Reading an acidic, partly greasy patch: a nanobody against a phage-family integrase

The site we want to cover poses a chemical problem. Most of it lies on helices, where glutamates stand beside threonines, a lysine, a proline and a phenylalanine. Nearby loops add a tyrosine, a valine, an arginine and an asparagine. A binder here has to deal with a good deal of negative charge and also find something greasy to rest on. Which side chains manage both?

The target is a phage integrase family protein from Haloquadratum walsbyi, and the stretch shown may be only one domain of it. Integrases of this family cut and rejoin DNA.

Target sequence: MNLQEHEIKDGFKLWLSEQEVTSLLDQAIHPKARIAFGLAARSGLRSHEITEVYPENIVDTDAGSMIRVEHGKGDKFRETPIPPELKTTIETAVEFREQGVNEPVILNTKGNSCSTRTLRNWLTETREKLADRGQDKYWNEMRLICMT

The binder is a nanobody, a single antibody domain that usually makes contact through three loops, CDR1, CDR2 and CDR3. Its residues are numbered sequentially along the chain shown.

Starting binder: QVQLVESGGGLVQTGGSLRLSCAASGRSISDLNMGWFRQAPGKEREFVSSIRKISGRTFYANSVKGRFTISRDNAKNTVYLQMNSLKAEDTAVYYCAAARGYIRNTELEGQYDYWGQGTQVTVSS

This is the structural model for those sequences.
């Protein structure tokens, strides 16, 4: 595993193996983080895009479930696939929450969009949790990358 | 696509009860946000009740709260509106509505993509 290729830039990018993605999602520090990580790893969204996803951006098409990312110029958007499990997780979370009816999928405690810094902090906390639970060699190396 | 067919309307006396049915075809109601609207003669169509597809959370217009109950039977692919303690002002054509996607405000008719033909409910004194 090449941990030196993992990096966090403006925009939320995950260069992880499938097994590492599964571990990240399974060990996410809370459900909101798991959704955010899934949007990044499974649907290819950048961190600023994740903070602005609304439930109506998830659409059914003849080609399957898609997520519309609408922050292009001139009302342009792109569509990217969303796994059925992630779609169901998002719809369930939105329908059961007590606040933020007209709000993004990922909310802060005030019912508004989370910041990209918050998403980065969630990633760091989750990687530290993985380092504490995994083999010292592999997870400690991953934690060191996140700490630079 | 989705087709919706209402039934169960009719003439009933004040204080009586009716149960409306909305049979859906083309898609399972477990994947549809469903609602009931009504339109009295000379008036705009108004929200009556709705049920969310995943949580099953229900919503009611204040004028019907406590008297009407929305429910669904996934096995029969049918949504119901149980109407009790009917009043003359409940006289209207009742419409079933559905949407595939998330609805921010289930009371807004513009949020629904599919509509039934309507069924007449008449409450006589």
């Amino acid at each position: 595993m090449n941990l030196q290729e993992h990096e966090i830039k403006d925009g939320f990018k995950l260069w992880l193996s499938e097994q590492e993605v599964t571990s990240l999602l399974d060990q996410a520090i809370h459900p909101k983080a798991r959704i955010a990580f899934g949007l990044a790893a499974r649907s290819g969204l950048r961190s600023h895009e994740i903070t602005e996803v609304y439930p109506e951006n998830i659409v059914d098409t003849d080609a399957g479930s898609m997520i519309r990312v609408e922050h292009g110029k001139g009302d342009k958007f792109r569509e990217t696939p969303i796994p059925p499990e992630l779609k169901t997780t998002i719809e369930t979370a939105v329908e059961f929450r007590e606040q933020g009816v007209n709000e993004p999928v990922i909310l802060n405690t005030k019912g508004n969009s989370c910041s990209t810094r918050t998403l980065r902090n969630w990633l760091t906390e989750t990687r530290e949790k993985l380092a504490d639970r995994g083999q010292d060699k592999y997870w400690n190396e991953m934690r060191l990358i996140c700490m630079t | 696509q989705v087709q919706l067919v209402e039934s169960g309307g009719g003439l009933v006396q004040t204080g009586g009860s009716l149960r409306l049915s909305c049979a859906a075809s083309g898609r399972s109601i477990s994947d549809l946000n469903m609602g009931w609207f009504r339109q009295a003669p000379g008036k705009e169509r108004e929200f009556v009740s709705s049920i969310r597809k995943i949580s099953g959370r229900t919503f009611y217009a204040n004028s019907v709260k406590g008297r009407f109950t929305i429910s669904r039977d996934n096995a029969k692919n049918t949504v119901y509106l149980q109407m009790n303690s009917l009043k003359a002002e409940d006289t209207a054509v009742y419409y079933c509505a559905a949407a595939r996607g998330y609805i921010r405000n289930t009371e807004l008719e513009g949020q629904y993509d599919y509509w039934g033909q309507g069924t007449q409910v008449t409450v006589s004194s």

Everything here is computed, not measured: the interfaces are model-generated, and the binding effects are predictions scored from them. The starting binder is our first baseline, and the model does not place it on the target with any confidence. Each trial is compared with the baseline of the moment.

Trial 1 pairs a CDR1 substitution with one in CDR3: N33Y+R104K. The pair is predicted to weaken binding. Asn33 becomes a larger aromatic residue, while Arg104 becomes lysine and keeps its positive charge. Neither version has a trustworthy pose, so contacts cannot explain the result or divide the blame. The baseline stays.

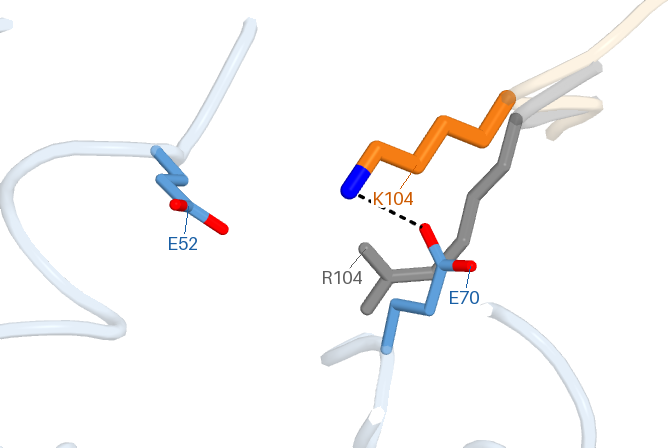
Close-up of R104K, the old binder laid onto the new pose, with target residues Glu52 and Glu70; the old side chain is gray, the new one orange and the target blue. The close-ups each come from a single predicted structure, whose polar contacts are dashed; the text goes by what most predictions agree on, which may be fewer bonds.

Trial 2 returns to the same CDR3 position with R104S alone. When introduced into this binder, R104S is predicted to impair binding to the target. Serine is short and neutral, so the likely cost is the loss of a long positive side chain facing an acidic surface. That is inference from charge and size, since the pose is again uncertain before and after. Arg104 remains.

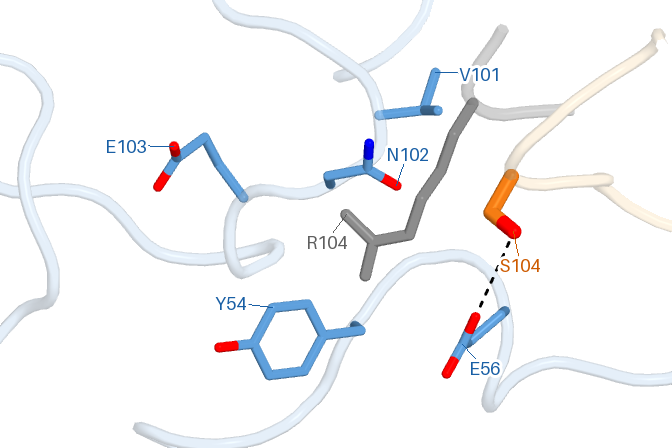
Close-up of R104S, with target residues Tyr54, Glu56, Val101, Asn102 and Glu103.

Trial 3 changes CDR2 and CDR3 together: R52N+R100Y. Binding-wise, the double variant is predicted to be impaired. Two positive charges disappear at once, which may matter against so many glutamates, but the trial cannot say which one counts. No reliable contacts exist on either side of the comparison. Both arginines stay in the baseline.

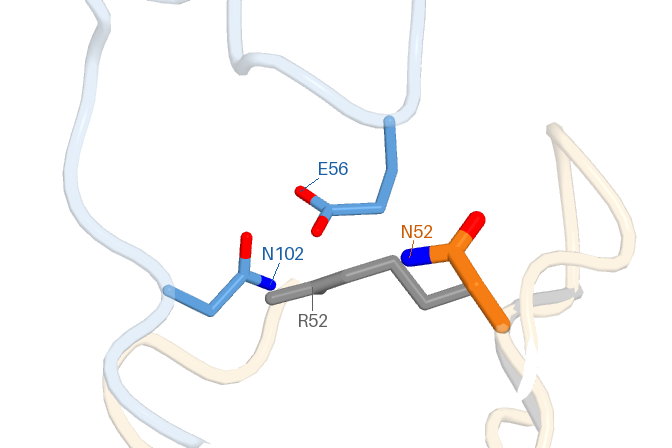
Close-up of R52N, the old binder laid onto the new pose, with target residues Glu56 and Asn102.

Trial 4 takes the CDR2 position by itself, with R52D. Honestly, the R52D mutant looks like a step backward in the predictions. Aspartate reverses the charge, and a plausible reading is that it is repelled by this acidic target. The poses are too uncertain to show which target residue would do the repelling. The baseline is still the starting binder.

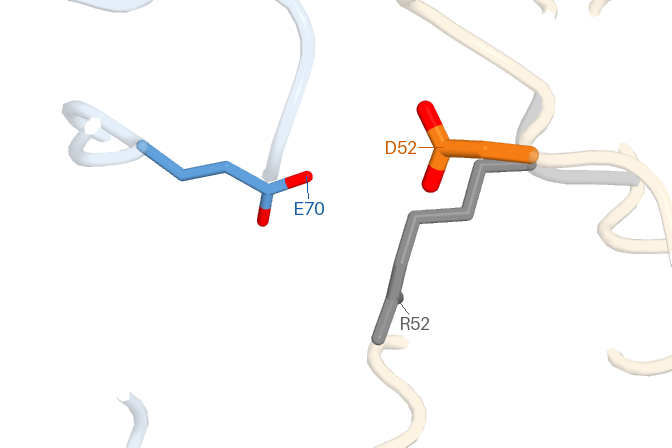
Close-up of R52D, the old binder laid onto the new pose, with target residue Glu70.

Trial 5 joins a small CDR2 substitution to one in CDR3: S55T+Q111R. The predicted affinity flag goes up, and this pair becomes the new baseline. There is now an interface to read. The binder's Thr55 hydrogen-bonds to the target's Glu95 through both its backbone and its side chain, and packs against Glu95 and Phe96. Arg111 makes no steady contact. It is tempting to credit threonine, whose extra methyl group adds a little greasy surface, but the two changes came together and this trial does not separate them.

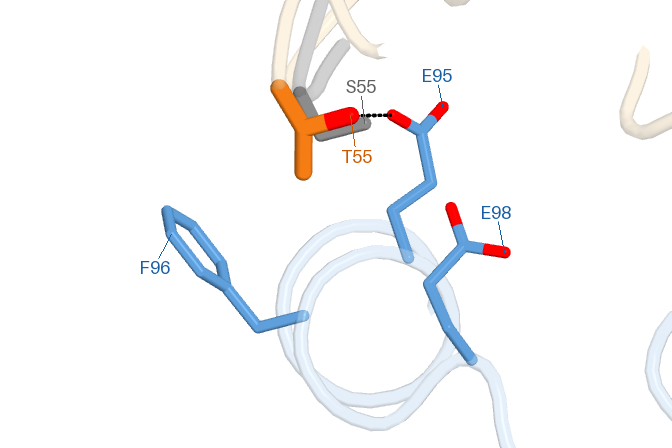
Close-up of S55T, with target residues Glu95, Phe96 and Glu98.

Trial 6 moves one residue back in CDR2, to I54R. With I54R, the binder is expected to bind far less tightly. In the baseline, Ile54 packs on the target's Glu91, Thr92 and Glu95, and its backbone hydrogen-bonds to Glu95. With arginine, the confident pose is gone. One might have expected a positive charge to prosper among glutamates. Probably this spot suits a compact, greasy side chain better than a long, charged one. Ile54 stays.

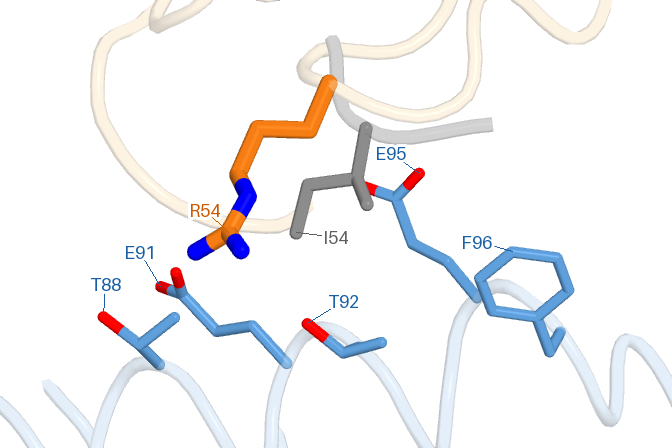
Close-up of I54R, the variant laid onto the earlier design's pose, with target residues Thr88, Glu91, Thr92, Glu95 and Phe96.

Trial 7 asks about Thr55 on its own, with T55L. The substitution is predicted to weaken binding severely. Leucine is greasier and larger, but it has no hydroxyl group, so it cannot replace the side-chain hydrogen bond to the target's Glu95. That loss is the likely reason, and the model no longer finds a dependable pose. The baseline keeps Thr55.

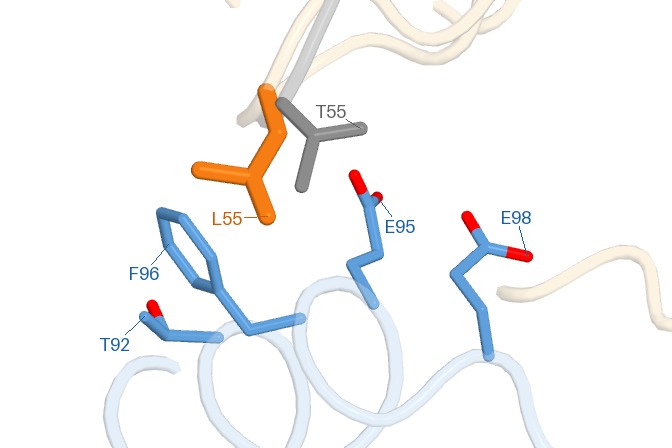
Close-up of T55L, the variant laid onto the earlier design's pose, with target residues Thr92, Glu95, Phe96 and Glu98.

Trial 8 goes to CDR3 with R100D. When introduced into this binder, R100D is predicted to impair binding to the target. The baseline's Arg100 packs on the target's Asp60 and forms a salt bridge with it. Aspartate would set negative against negative, which probably explains the drop. The confident pose is lost too, and Arg100 is retained.

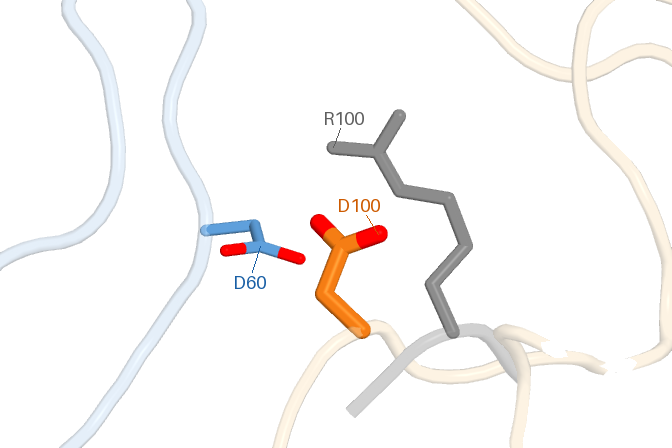
Close-up of R100D, with target residue Asp60.

Trial 9 combines CDR2 and CDR3 changes: I54K+Y102I. Binding-wise, this variant is predicted to be badly impaired. Ile54 had its contacts with Glu91, Thr92 and Glu95, while Tyr102 packed on the target's Pro55 and Val94. Neither replacement has a confident pose. Lysine at 54 again puts a long charged chain where a greasy one sat, which may be part of the trouble, but the share belonging to Y102I is unknown. The baseline does not move.

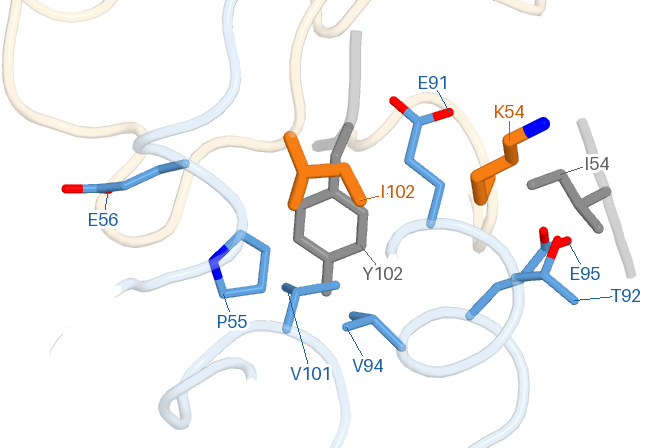
Close-up of I54K and Y102I, with target residues Pro55, Glu56, Glu91, Thr92, Val94, Glu95 and Val101.

Trial 10 tries T55P. Honestly, the T55P mutant looks like a large step backward in the predictions. Like leucine, proline has no hydroxyl group to hydrogen-bond with Glu95, and that shared lack is the simplest explanation. Once more the dependable pose vanishes, and Thr55 stays.

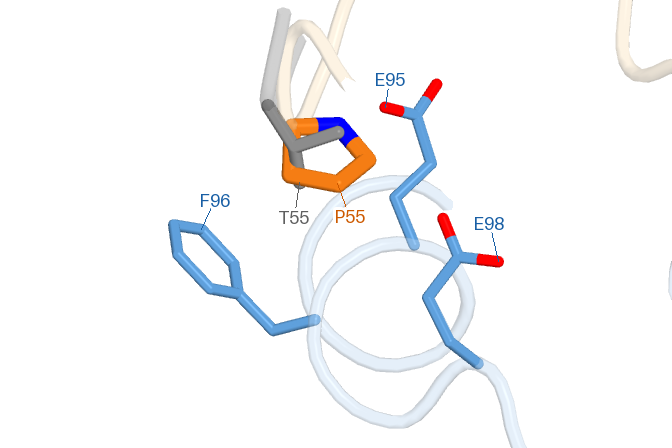
Close-up of T55P, the variant laid onto the earlier design's pose, with target residues Glu95, Phe96 and Glu98.

Trial 11 returns to CDR2 position 52 with R52Y. The predicted affinity flag goes up, by a wide margin, and R52Y joins the baseline. Arg52 had packed on the target's Glu95 and made a salt bridge with Glu98. Tyr52 gives up that salt bridge, keeps the packing on Glu95 and adds Val101. Elsewhere, the binder's Arg57 gains a side-chain hydrogen bond to the backbone of the target's Arg97. Perhaps a broad aromatic ring, able to lie against a greasy valine, is worth more here than one more charge pair.

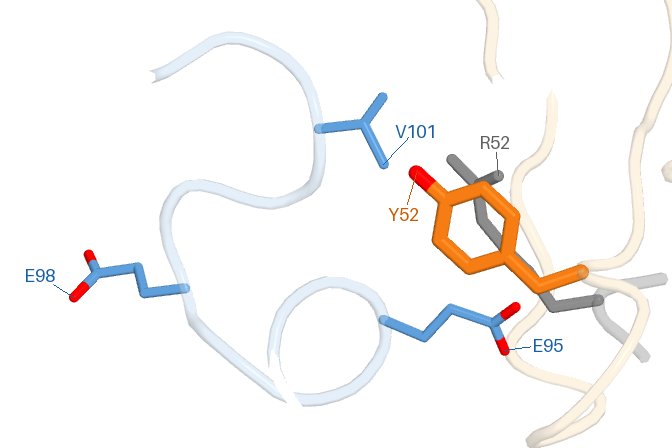
Close-up of R52Y, with target residues Glu95, Glu98 and Val101.

Trial 12 places a proline in CDR3: E107P. With E107P, the binder is expected to bind more tightly, so the baseline now carries Pro107. Neither Glu107 nor Pro107 steadily touches the target. Ile54 gains packing on Thr92, while Arg111 loses a salt bridge with Glu56. That is a mixed exchange, and the contacts do not explain the gain.

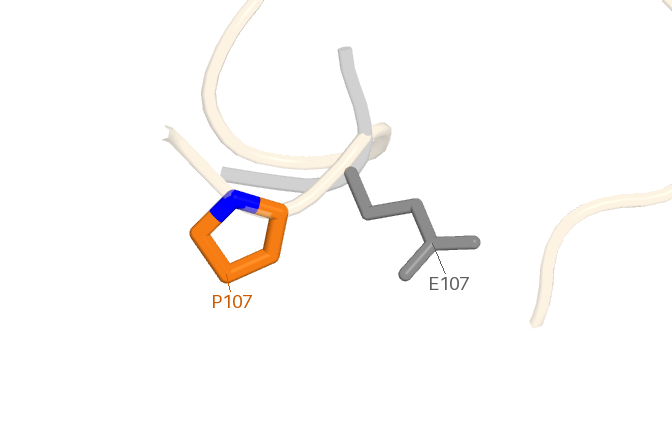
Close-up of E107P, with no target residue close enough to be drawn.

Trial 13 changes the neighboring residue, with T106V. It is predicted to weaken binding. Here too, neither the old residue nor the new one steadily meets the target. The Arg111 salt bridge with Glu56 returns and Ile54's packing on Thr92 goes, the reverse of the previous exchange. The contacts leave the result unexplained, and Thr106 stays.

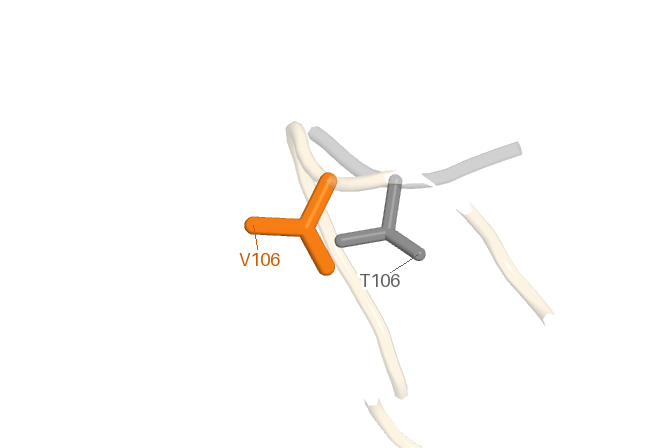
Close-up of T106V, with no target residue close enough to be drawn.

Trial 14 makes two CDR3 substitutions, Y102F+R111N. When introduced into this binder, the pair is predicted to impair binding to the target strongly. Tyr102 had packed on Pro55, Glu91, Glu95 and Val101 and hydrogen-bonded to Glu95. Phe102 still finds plenty of surface, including Ile58 and Val94, but has no hydroxyl group for that bond. Arg111 had only grazed Val101 and Asn102, and Asn111 makes no steady contact. Meanwhile, Arg104 loses its packing on Tyr54, Glu56 and Asn102. The missing hydroxyl is a reasonable suspect, though not an isolated one. The baseline holds.

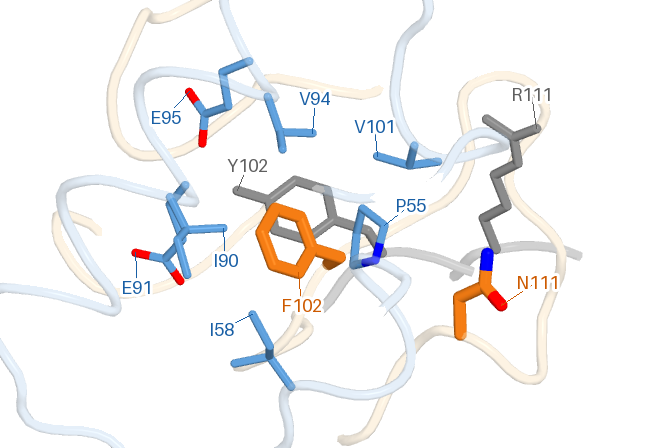
Close-up of Y102F and R111N, with target residues Pro55, Ile58, Ile90, Glu91, Val94, Glu95 and Val101.

Trial 15 trims two isoleucines, one in CDR1 and one in CDR2: I29V+I54V. Binding-wise, this variant is predicted to be improved, and it becomes the baseline. Val54 keeps the backbone hydrogen bond to Glu95 and packs on Glu91 and Glu95, trading away Thr92. Residue 29 has no steady target contact in either form. Arg57 gains packing on Phe96. Valine is slightly smaller but still greasy, which may suit position 54; the trial does not separate the two changes.

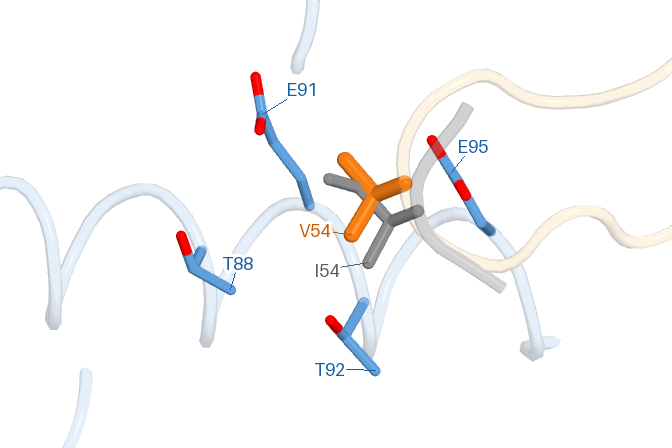
Close-up of I54V, with target residues Thr88, Glu91, Thr92 and Glu95.

Trial 16 puts the original residue back at position 52: Y52R. Honestly, the Y52R mutant looks like a large step backward in the predictions. Arg52 still packs on Glu95, and Arg111 even gains a salt bridge with Glu56. But Arg57 loses its side-chain hydrogen bonds to the backbone of Glu95 and Phe96, and Thr55 loses its packing on Thr92. The likely reading is that charge does not replace the aromatic ring here. Tyr52 stays.

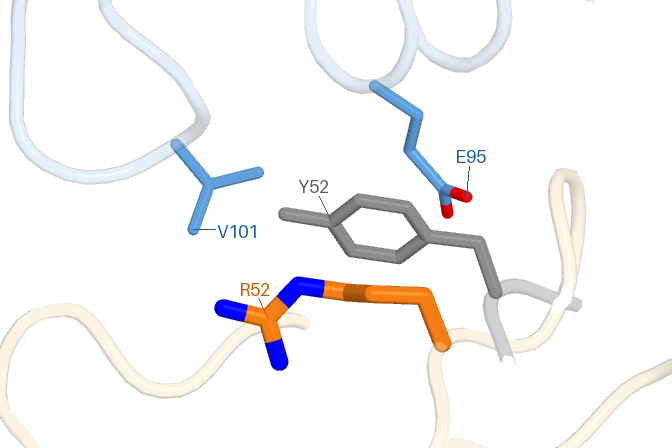
Close-up of Y52R, with target residues Glu95 and Val101.

Trial 17 tests Tyr102 alone, with Y102R. The predicted affinity flag goes down, and far down. Tyrosine's packing on Pro55, Glu91, Glu95 and Val101, and its hydrogen bond to Glu95, give way to a variant without a confident pose. Arginine offers charge but no aromatic ring, and that is probably a poor exchange beside proline and valine. The baseline is unchanged.

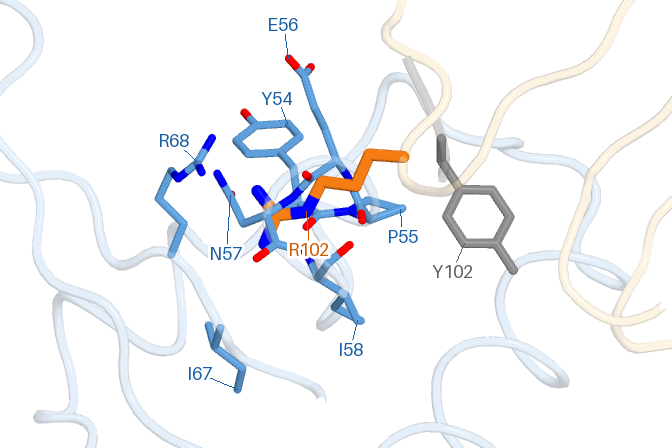
Close-up of Y102R, the variant laid onto the earlier design's pose, with target residues Tyr54, Pro55, Glu56, Asn57, Ile58, Ile67 and Arg68.

So the best design overall is the one from trial 15, carrying I29V, R52Y, I54V, S55T, E107P and Q111R. It is predicted to bind far better than the starting binder, through an interface the model now places with confidence.

Final binder: QVQLVESGGGLVQTGGSLRLSCAASGRSVSDLNMGWFRQAPGKEREFVSSIYKVTGRTFYANSVKGRFTISRDNAKNTVYLQMNSLKAEDTAVYYCAAARGYIRNTPLEGRYDYWGQGTQVTVSS

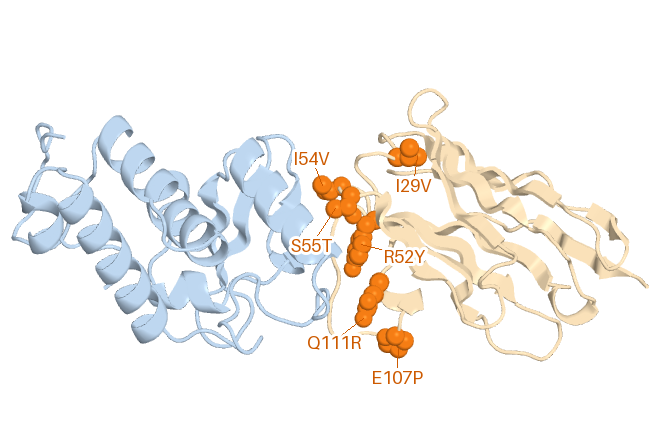
The whole final complex, with the target pale blue, the binder pale orange, and the side chains that differ from the start shown as orange spheres.

What does this target want from a binder? The predictions favor a CDR2 that settles around Glu95. Position 52 wants an aromatic tyrosine: arginine is far worse in a direct swap, and aspartate did poorly in the starting binder. Position 54 wants something compact and greasy, isoleucine or valine; arginine fails there, and lysine failed in company. Position 55 wants threonine, with its hydroxyl group facing Glu95; leucine and proline both fail.

In CDR3, position 102 wants tyrosine, which combines a ring for Pro55 and Val101 with a hydrogen bond to Glu95. Arginine fails there, while phenylalanine and isoleucine were tried only alongside other changes. Positive charge pays at the edges. Arg100 reaches Asp60, where aspartate is unfavorable, and Arg104 makes a salt bridge with Glu56, where serine looks worse. In the final model, Arg27 also pairs with Asp60, Lys53 pairs with Glu91 despite sitting close to the target's Lys87, and Arg57 holds the backbone of Glu95 and Phe96; none of these three was varied.

The thing to avoid is treating every glutamate as a call for another arginine. The predictions favor charge around the rim, with tyrosines, a small greasy residue and a threonine at the center. Pro107 and Thr106 are worth keeping too, though the contacts do not tell us why.